A tryptophan in a loop, close to a helix and an exposed strand edge, marks the binding site on our target, the energy transducer TonB from Hymenobacter.

The target sequence is: MPTFVGGEQALHHYLATKLVYPVESFRRGQSGSVVVQFIVDEQGRILDPVVLKTSNADFAEEAIRLVRLMPWWTPGQQEGKAVRVRCTLPILFSFKRGN

We start from this 71-residue minibinder: NIPTFMLWYKVKIDGGRMTVQPIESLEQLERDLAEARRDLAEDPGDENLRSLVEITKMLIELWKAAEAAAQ

The two are predicted to dock like this:
Amino acid sequence: MPTFVGGEQALHHYLATKLVYPVESFRRGQSGSVVVQFIVDEQGRILDPVVLKTSNADFAEEAIRLVRLMPWWTPGQQEGKAVRVRCTLPILFSFKRGN
Amino acid sequence: NIPTFMLWYKVKIDGGRMTVQPIESLEQLERDLAEARRDLAEDPGDENLRSLVEITKMLIELWKAAEAAAQ
């Protein structure tokens, strides 16, 4: 399994600090989802980010932005060798209006 | 065939606050769906809540499909 540098806690922190709820969706109170996919290669490089599904274009743009800003990962291992892994990242954007 | 790895995250705006949390189980998604359905029942005309219900249902189906593929 490839891992974000610093592990799951670091990935959580990266997303919590770098993710921006898209402005137009925030303004409109829109929920949505995006499924973004990328490759972590044998050296940990992030390659070929692609949106597989999105409810709205601005969620897709944000997902691509986040993936492109990631540092290199620790590559996945299989039988002691670094291997290329396809990572799929579904993100649910949930907007609840205040009372 | 390249191995596939899944990571699931939820971004929530609630009362103007944004939180980002991993989604760690199907049960968590099902609780999220139940909450969205309760909210919709209290405001049935809210199209954003209706959409949130449908989106959460679609993610549950994606999760189940991903689990089946991993078996």

The binder's first strand pairs, backbone to backbone, with the target from R86 to K96. Its second strand lies against a target helix, and its own helices reach target residues including S31, L92 and K96. Every structure and every effect on binding described here is computed rather than measured. Each variant mutates the current lead, initially the starting design, and is compared with it.

## I2L/D39Q

Would I2L/D39Q compromise the binder's hold on the target? Unlikely; the hold is predicted to tighten. In the binder's opening loop, leucine keeps target R84 and R86 and trades V85 for I39. In the first helix, aspartate had no steady partner, whereas glutamine hydrogen-bonds to target S31 and the backbone of F95. Either mutation could help, and both enter the current lead.

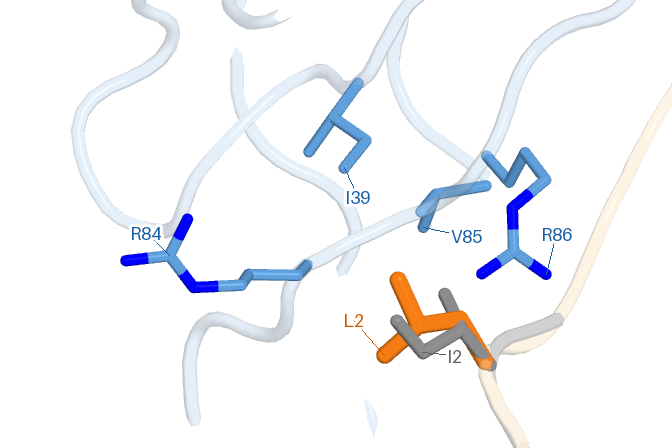
I2L is shown with the old side chain in gray, the new one in orange, and target I39, R84, V85 and R86 in blue. The close-ups each come from a single predicted structure, whose polar contacts are dashed; the discussion ignores those that don't recur across predictions.

## D32S/L49M

Does D32S/L49M weaken the interaction? Yes, the modelled interaction weakens, so we keep the current lead. In the first helix, the shorter serine largely gives up aspartate's contact with target L92, while position 49 in the second helix stays peripheral. Binder Q39 also loses its hydrogen bonds to the target, which may contribute.

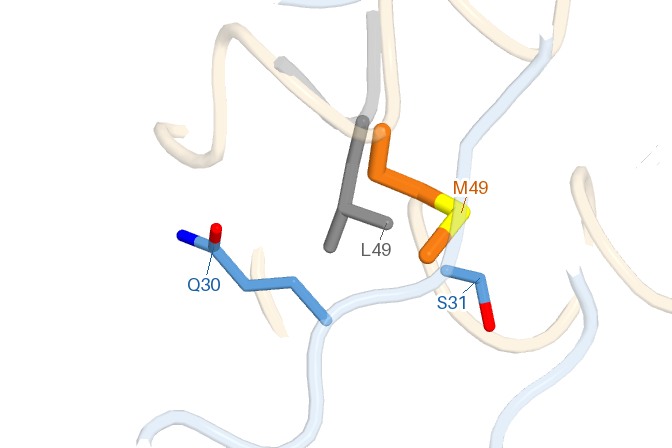
L49M appears with target Q30 and S31.

## L7N/N48S

Is L7N/N48S an improvement over the current lead? No, it is a large step backward in predicted binding. On the first strand, leucine nestles against target L11 and W73. Asparagine turns to target E8 instead and loses the backbone bond to T88. In the second helix, serine loosens a contact with target N56. Placing a polar group beside a hydrophobic patch seems the likelier problem.

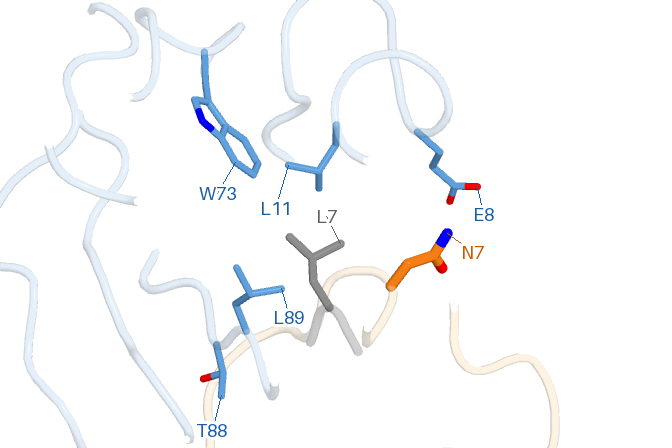
L7N is drawn among target E8, L11, W73 and T88.

## F5R/Q21E/T56L

Would F5R/Q21E/T56L loosen the binder's grip? Unlikely; the computed grip is firmer, and this variant becomes the current lead. Arginine gives up much of phenylalanine's nonpolar contact, including target W73, but keeps the strand pairing and hydrogen-bonds to the backbone of target P2. Binder positions 21 and 56 still only graze target H12 and L92, respectively. Binder N48 gains bonds to the backbone of target R28 and G29, while binder Q39 loses its own. No single mutation can take the credit.

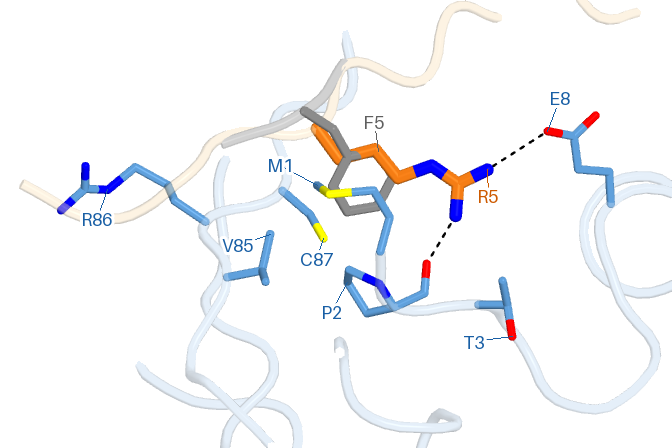
F5R is shown near target M1, P2, E8, R86 and C87.

## M6S/D14W

Does M6S/D14W weaken the interaction with the target? Yes, the prediction is far weaker, and we discard it. Methionine on the first strand lies across target T88 and P90, whereas serine hardly reaches T88. At the strand's far end, tryptophan makes fuller contact with target K96 than aspartate did, but removes a complementary charge. Either loss could matter.

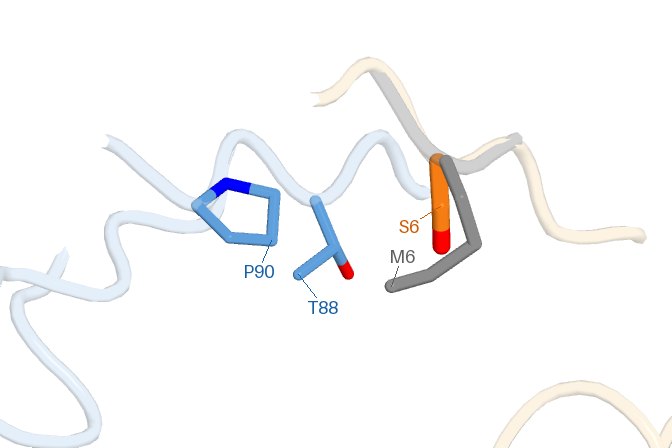
M6S appears beside target T88 and P90.

## L2Q/I13K

Does L2Q/I13K improve on the current lead? No, it is a predicted step backward. Glutamine exchanges leucine's contacts with target I39, R84 and R86 for a hydrogen bond to Q78, and binder P3 loses its backbone bond to target R86. Lysine, late in the first strand, keeps target Y21 and F26 but loses F95. Both ends of the paired stretch may be less well seated.

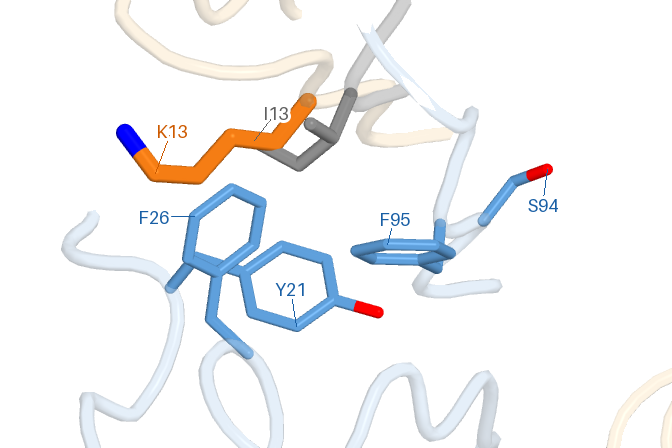
I13K is drawn with target Y21, F26, S94 and F95.

## L7N/V20Y

Would L7N/V20Y compromise the hold? Yes, severely in the prediction, so the current lead stands. Before mutation, binder L7 touches target W73, and binder V20 on the second strand rests against target L15 and A16. The variant cannot be placed reliably, so its contacts are unknown. Asparagine at position 7 is again suspect, though the bulky tyrosine could also interfere.

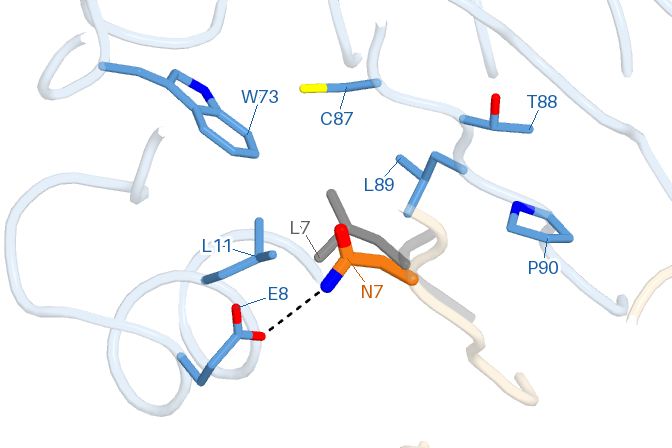
L7N is shown with target E8, L11, W73 and T88.

## I13E/M18Q

Does I13E/M18Q weaken the interaction? No, the modelled interaction is essentially unaffected, and we retain the current lead. Glutamate preserves isoleucine's contacts with target Y21, F26 and F95, perhaps through the nonpolar stem of its side chain. On the second strand, glutamine replaces methionine's contact with target L19 by hydrogen bonds to the backbone of L19 and Y21. The mutations may each be harmless, or may offset one another.

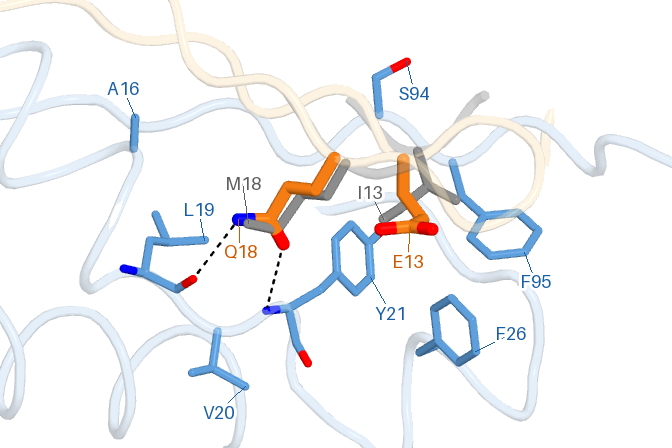
I13E/M18Q appears with target L19, Y21, F26 and F95.

## P3E/Y9L/I55L

Is P3E/Y9L/I55L an improvement for binding? No, it is computed to fall far behind the current lead. In the middle of the first strand, leucine keeps target L15 and L89 but lacks tyrosine's reach to L11 and H12. Glutamate loses proline's backbone bond to target R86, and binder position 55 shifts from target S31 and G32 to S33 and S55. Any of these could contribute.

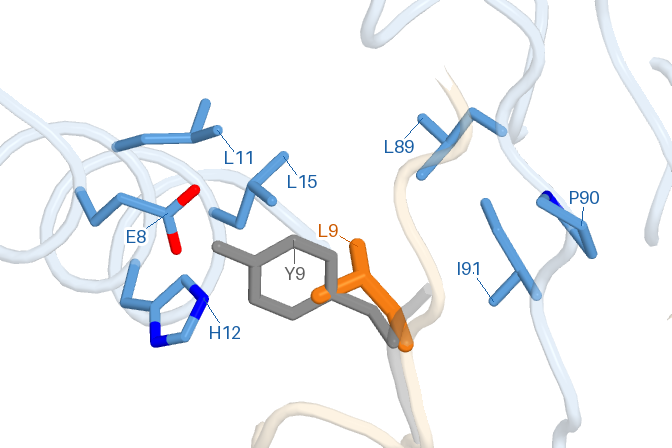
Y9L is drawn among target L11, H12, L15 and L89.

## M6R/P22A/I55F

Would M6R/P22A/I55F undermine the binder's hold? Yes, the expected hold is much poorer, and the variant is dropped. In the current lead, binder M6 covers target T88 and P90, binder P22 brushes target H12, and binder I55 sits against target S31 and G32. Added charge or bulk might disturb this fit, but there is no trustworthy arrangement of the new complex to check.

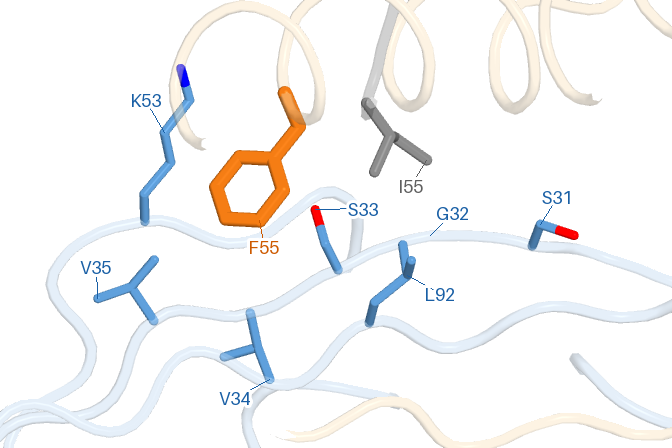
I55F is shown near target S31, G32, S33 and K53.

## N1E/I13W/P22L

Does N1E/I13W/P22L weaken the interaction? Yes, the predicted loss is large, so none of these is kept. Tryptophan meets the same target aromatics as isoleucine, Y21, F26 and F95, while binder positions 1 and 22 have little contact before or after. Binder V11 loses target Y21, possibly through crowding by the new ring, but the contacts do not explain so large a drop.

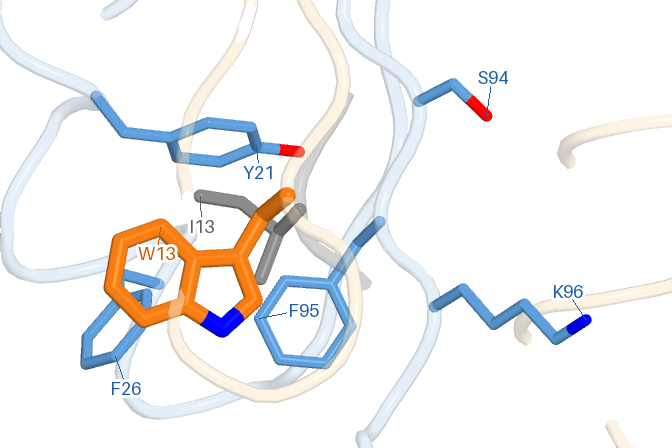
I13W appears among target Y21, F26, F95 and K96.

## L2I/R5F/Q39D

Is L2I/R5F/Q39D better than the current lead? No, predicted binding is on par, and the lead is unchanged. Isoleucine trades target I39 for V85, and phenylalanine regains target W73 and C87 while giving up the bond to P2. Position 39 stays marginal, though binder E35 recovers a salt bridge with target K96.

This variant differs from the start only by Q21E/T56L. That suggests this pair supplies much of the progress so far, although its light contacts do not show how.

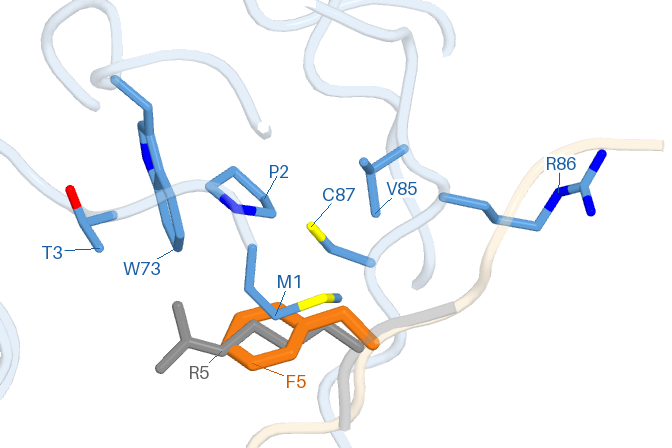
R5F is drawn with target M1, P2, W73, V85 and C87.

## L7V/K10L

Would L7V/K10L compromise the grip on the target? Yes, the modelled grip is far worse, and we set it aside. Binder L7 and K10 ordinarily meet target W73 and L92, respectively. Valine may be too short to reach the tryptophan, but the variant's placement is too uncertain to tell, and K10L may share responsibility.

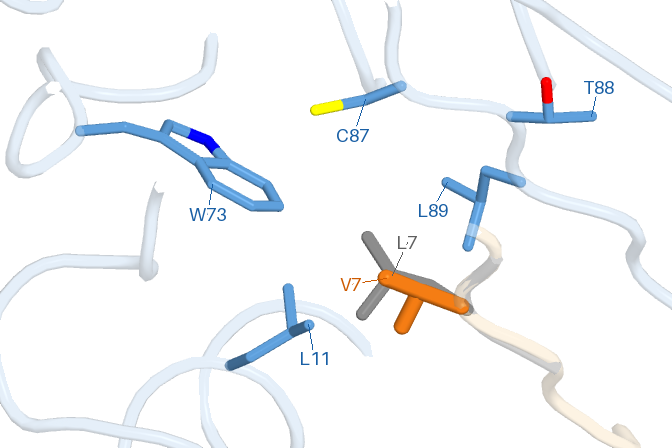
L7V is shown beside target L11, W73 and C87.

## L7F/K10E/D14E

Does L7F/K10E/D14E weaken the interaction? No, the computed interaction is about the same, so the current lead stays. Phenylalanine keeps target W73 and adds L11 and C87. Binder E10 retains lysine's contact with target L92 and hydrogen-bonds to S94, while the longer acid at binder position 14 forms a salt bridge with target K96. Extra contacts, even chemically sensible ones, need not improve a design.

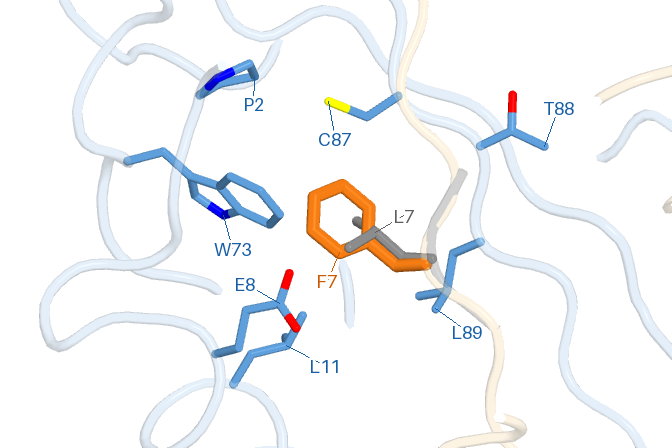
L7F appears with target L11, W73, C87 and T88.

## M6F/L7M

Is M6F/L7M an advance on the current lead? No, it is predicted to bind comparably and is not adopted. Phenylalanine covers target T88 and P90 as methionine did. The new methionine at binder position 7 keeps target W73 and reaches L11 and C87. Both positions appear to accept other sizeable hydrophobic side chains.

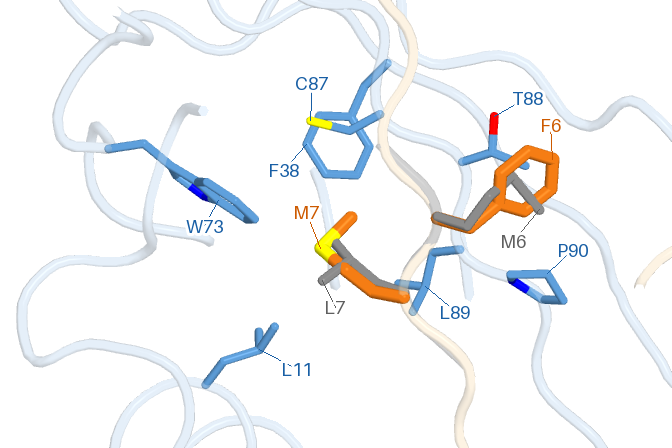
M6F/L7M is drawn with target L11, W73, C87, T88 and P90.

## T4D/Y9L/D32W

Would T4D/Y9L/D32W loosen the hold? Yes, the prediction worsens sharply, and the current lead remains. Leucine again loses tyrosine's contacts with target L11 and H12, though it adds I91. Binder position 4 stays peripheral, and binder W32 leans more fully on target L92. As in the earlier Y9L variant, the backbone of binder V20 loses its bond to target H12. The repetition points toward Y9L without isolating it.

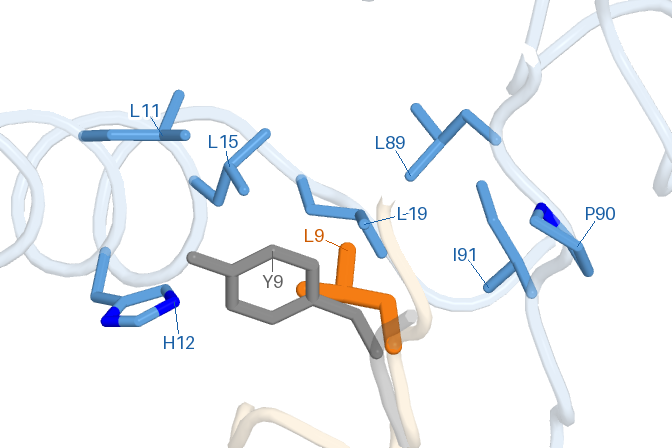
Y9L is shown among target L11, H12, L15, L89 and I91.

## N1S/Q39D

Does N1S/Q39D weaken the interaction? No, the modelled interaction tightens, and both mutations join the current lead. The old side chains only skim target R86 and K96, respectively, and the new ones have no lasting partner. Binder E35 regains its salt bridge with target K96, which may help. That bridge also returns in the neutral L2I/R5F/Q39D variant, however, so it is an incomplete explanation.

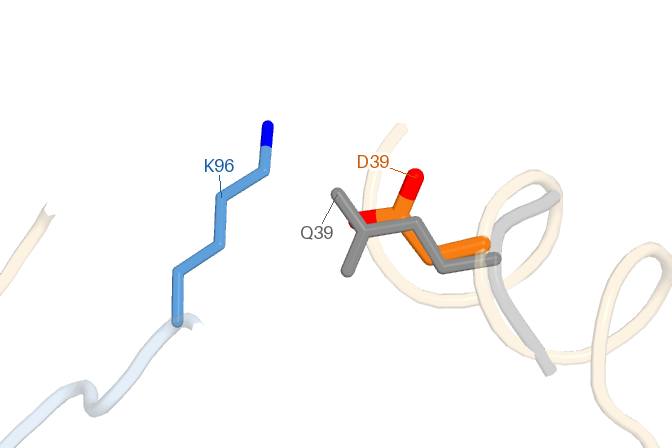
Q39D appears with target K96.

## I13L/L52R

Is I13L/L52R an improvement over the current lead? No, predicted binding takes a large step backward. Leucine keeps isoleucine's aromatic partners, and in the second helix, arginine retains target S31 and adds G32. Nearby, binder N48 loses its bonds to the backbone of target R28 and G29, and binder P22 parts from target H12. Arginine may unsettle the helix's position, but contacts are also gained elsewhere and the cause is unclear.

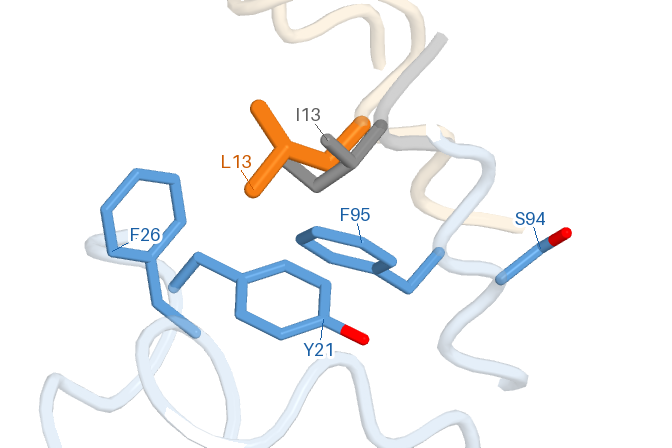
I13L is drawn beside target Y21, F26, S94 and F95.

## What this target wants

The best design is the N1S/Q39D variant, which carries N1S/I2L/F5R/Q21E/T56L relative to the start. It is predicted to bind far better than the starting design, with a confidently modelled interface.

Its sequence is: SLPTRMLWYKVKIDGGRMTVEPIESLEQLERDLAEARRDLAEDPGDENLRSLVEILKMLIELWKAAEAAAQ

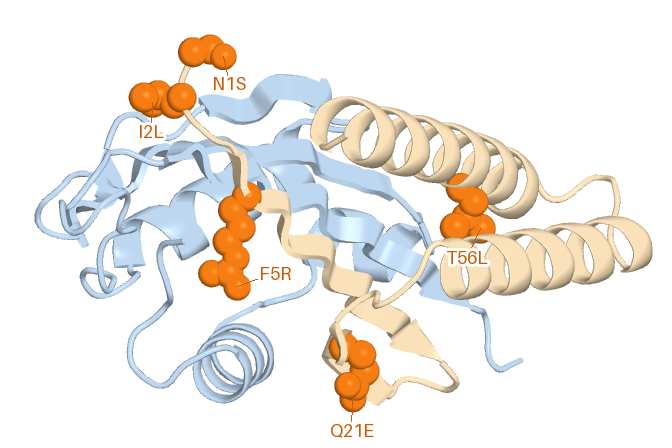
The whole final complex shows the target in pale blue and the binder in pale orange, with side chains that differ from the start as orange spheres.

The predictions favor a binder strand paired along target R86 to K96, with side chains covering the hydrophobic surfaces on either side. Because the mutations come in groups, preferences at single positions remain inferences.

Binder position 7 appears to need leucine, methionine or phenylalanine against target L11 and W73. Position 6 suits methionine or phenylalanine over target T88 and P90, and position 9 favors tyrosine reaching target L11 and H12. At position 13, isoleucine is the best-supported partner for target Y21, F26 and F95, though glutamate is tolerated alongside M18Q. Position 2 suits leucine or isoleucine, and position 5 accepts arginine or phenylalanine.

Around that strand, the predictions favor keeping the binder's E21/L56 pair, its E35 salt bridge to target K96, and its N48 bonds to the backbone of target R28 and G29. They disfavor variants carrying asparagine or valine at binder position 7, serine or arginine at 6, leucine at 9, or lysine, tryptophan or leucine at 13. Changes to binder L52 and I55, which sit against target S31 and G32, likewise appear only in variants predicted to bind far worse.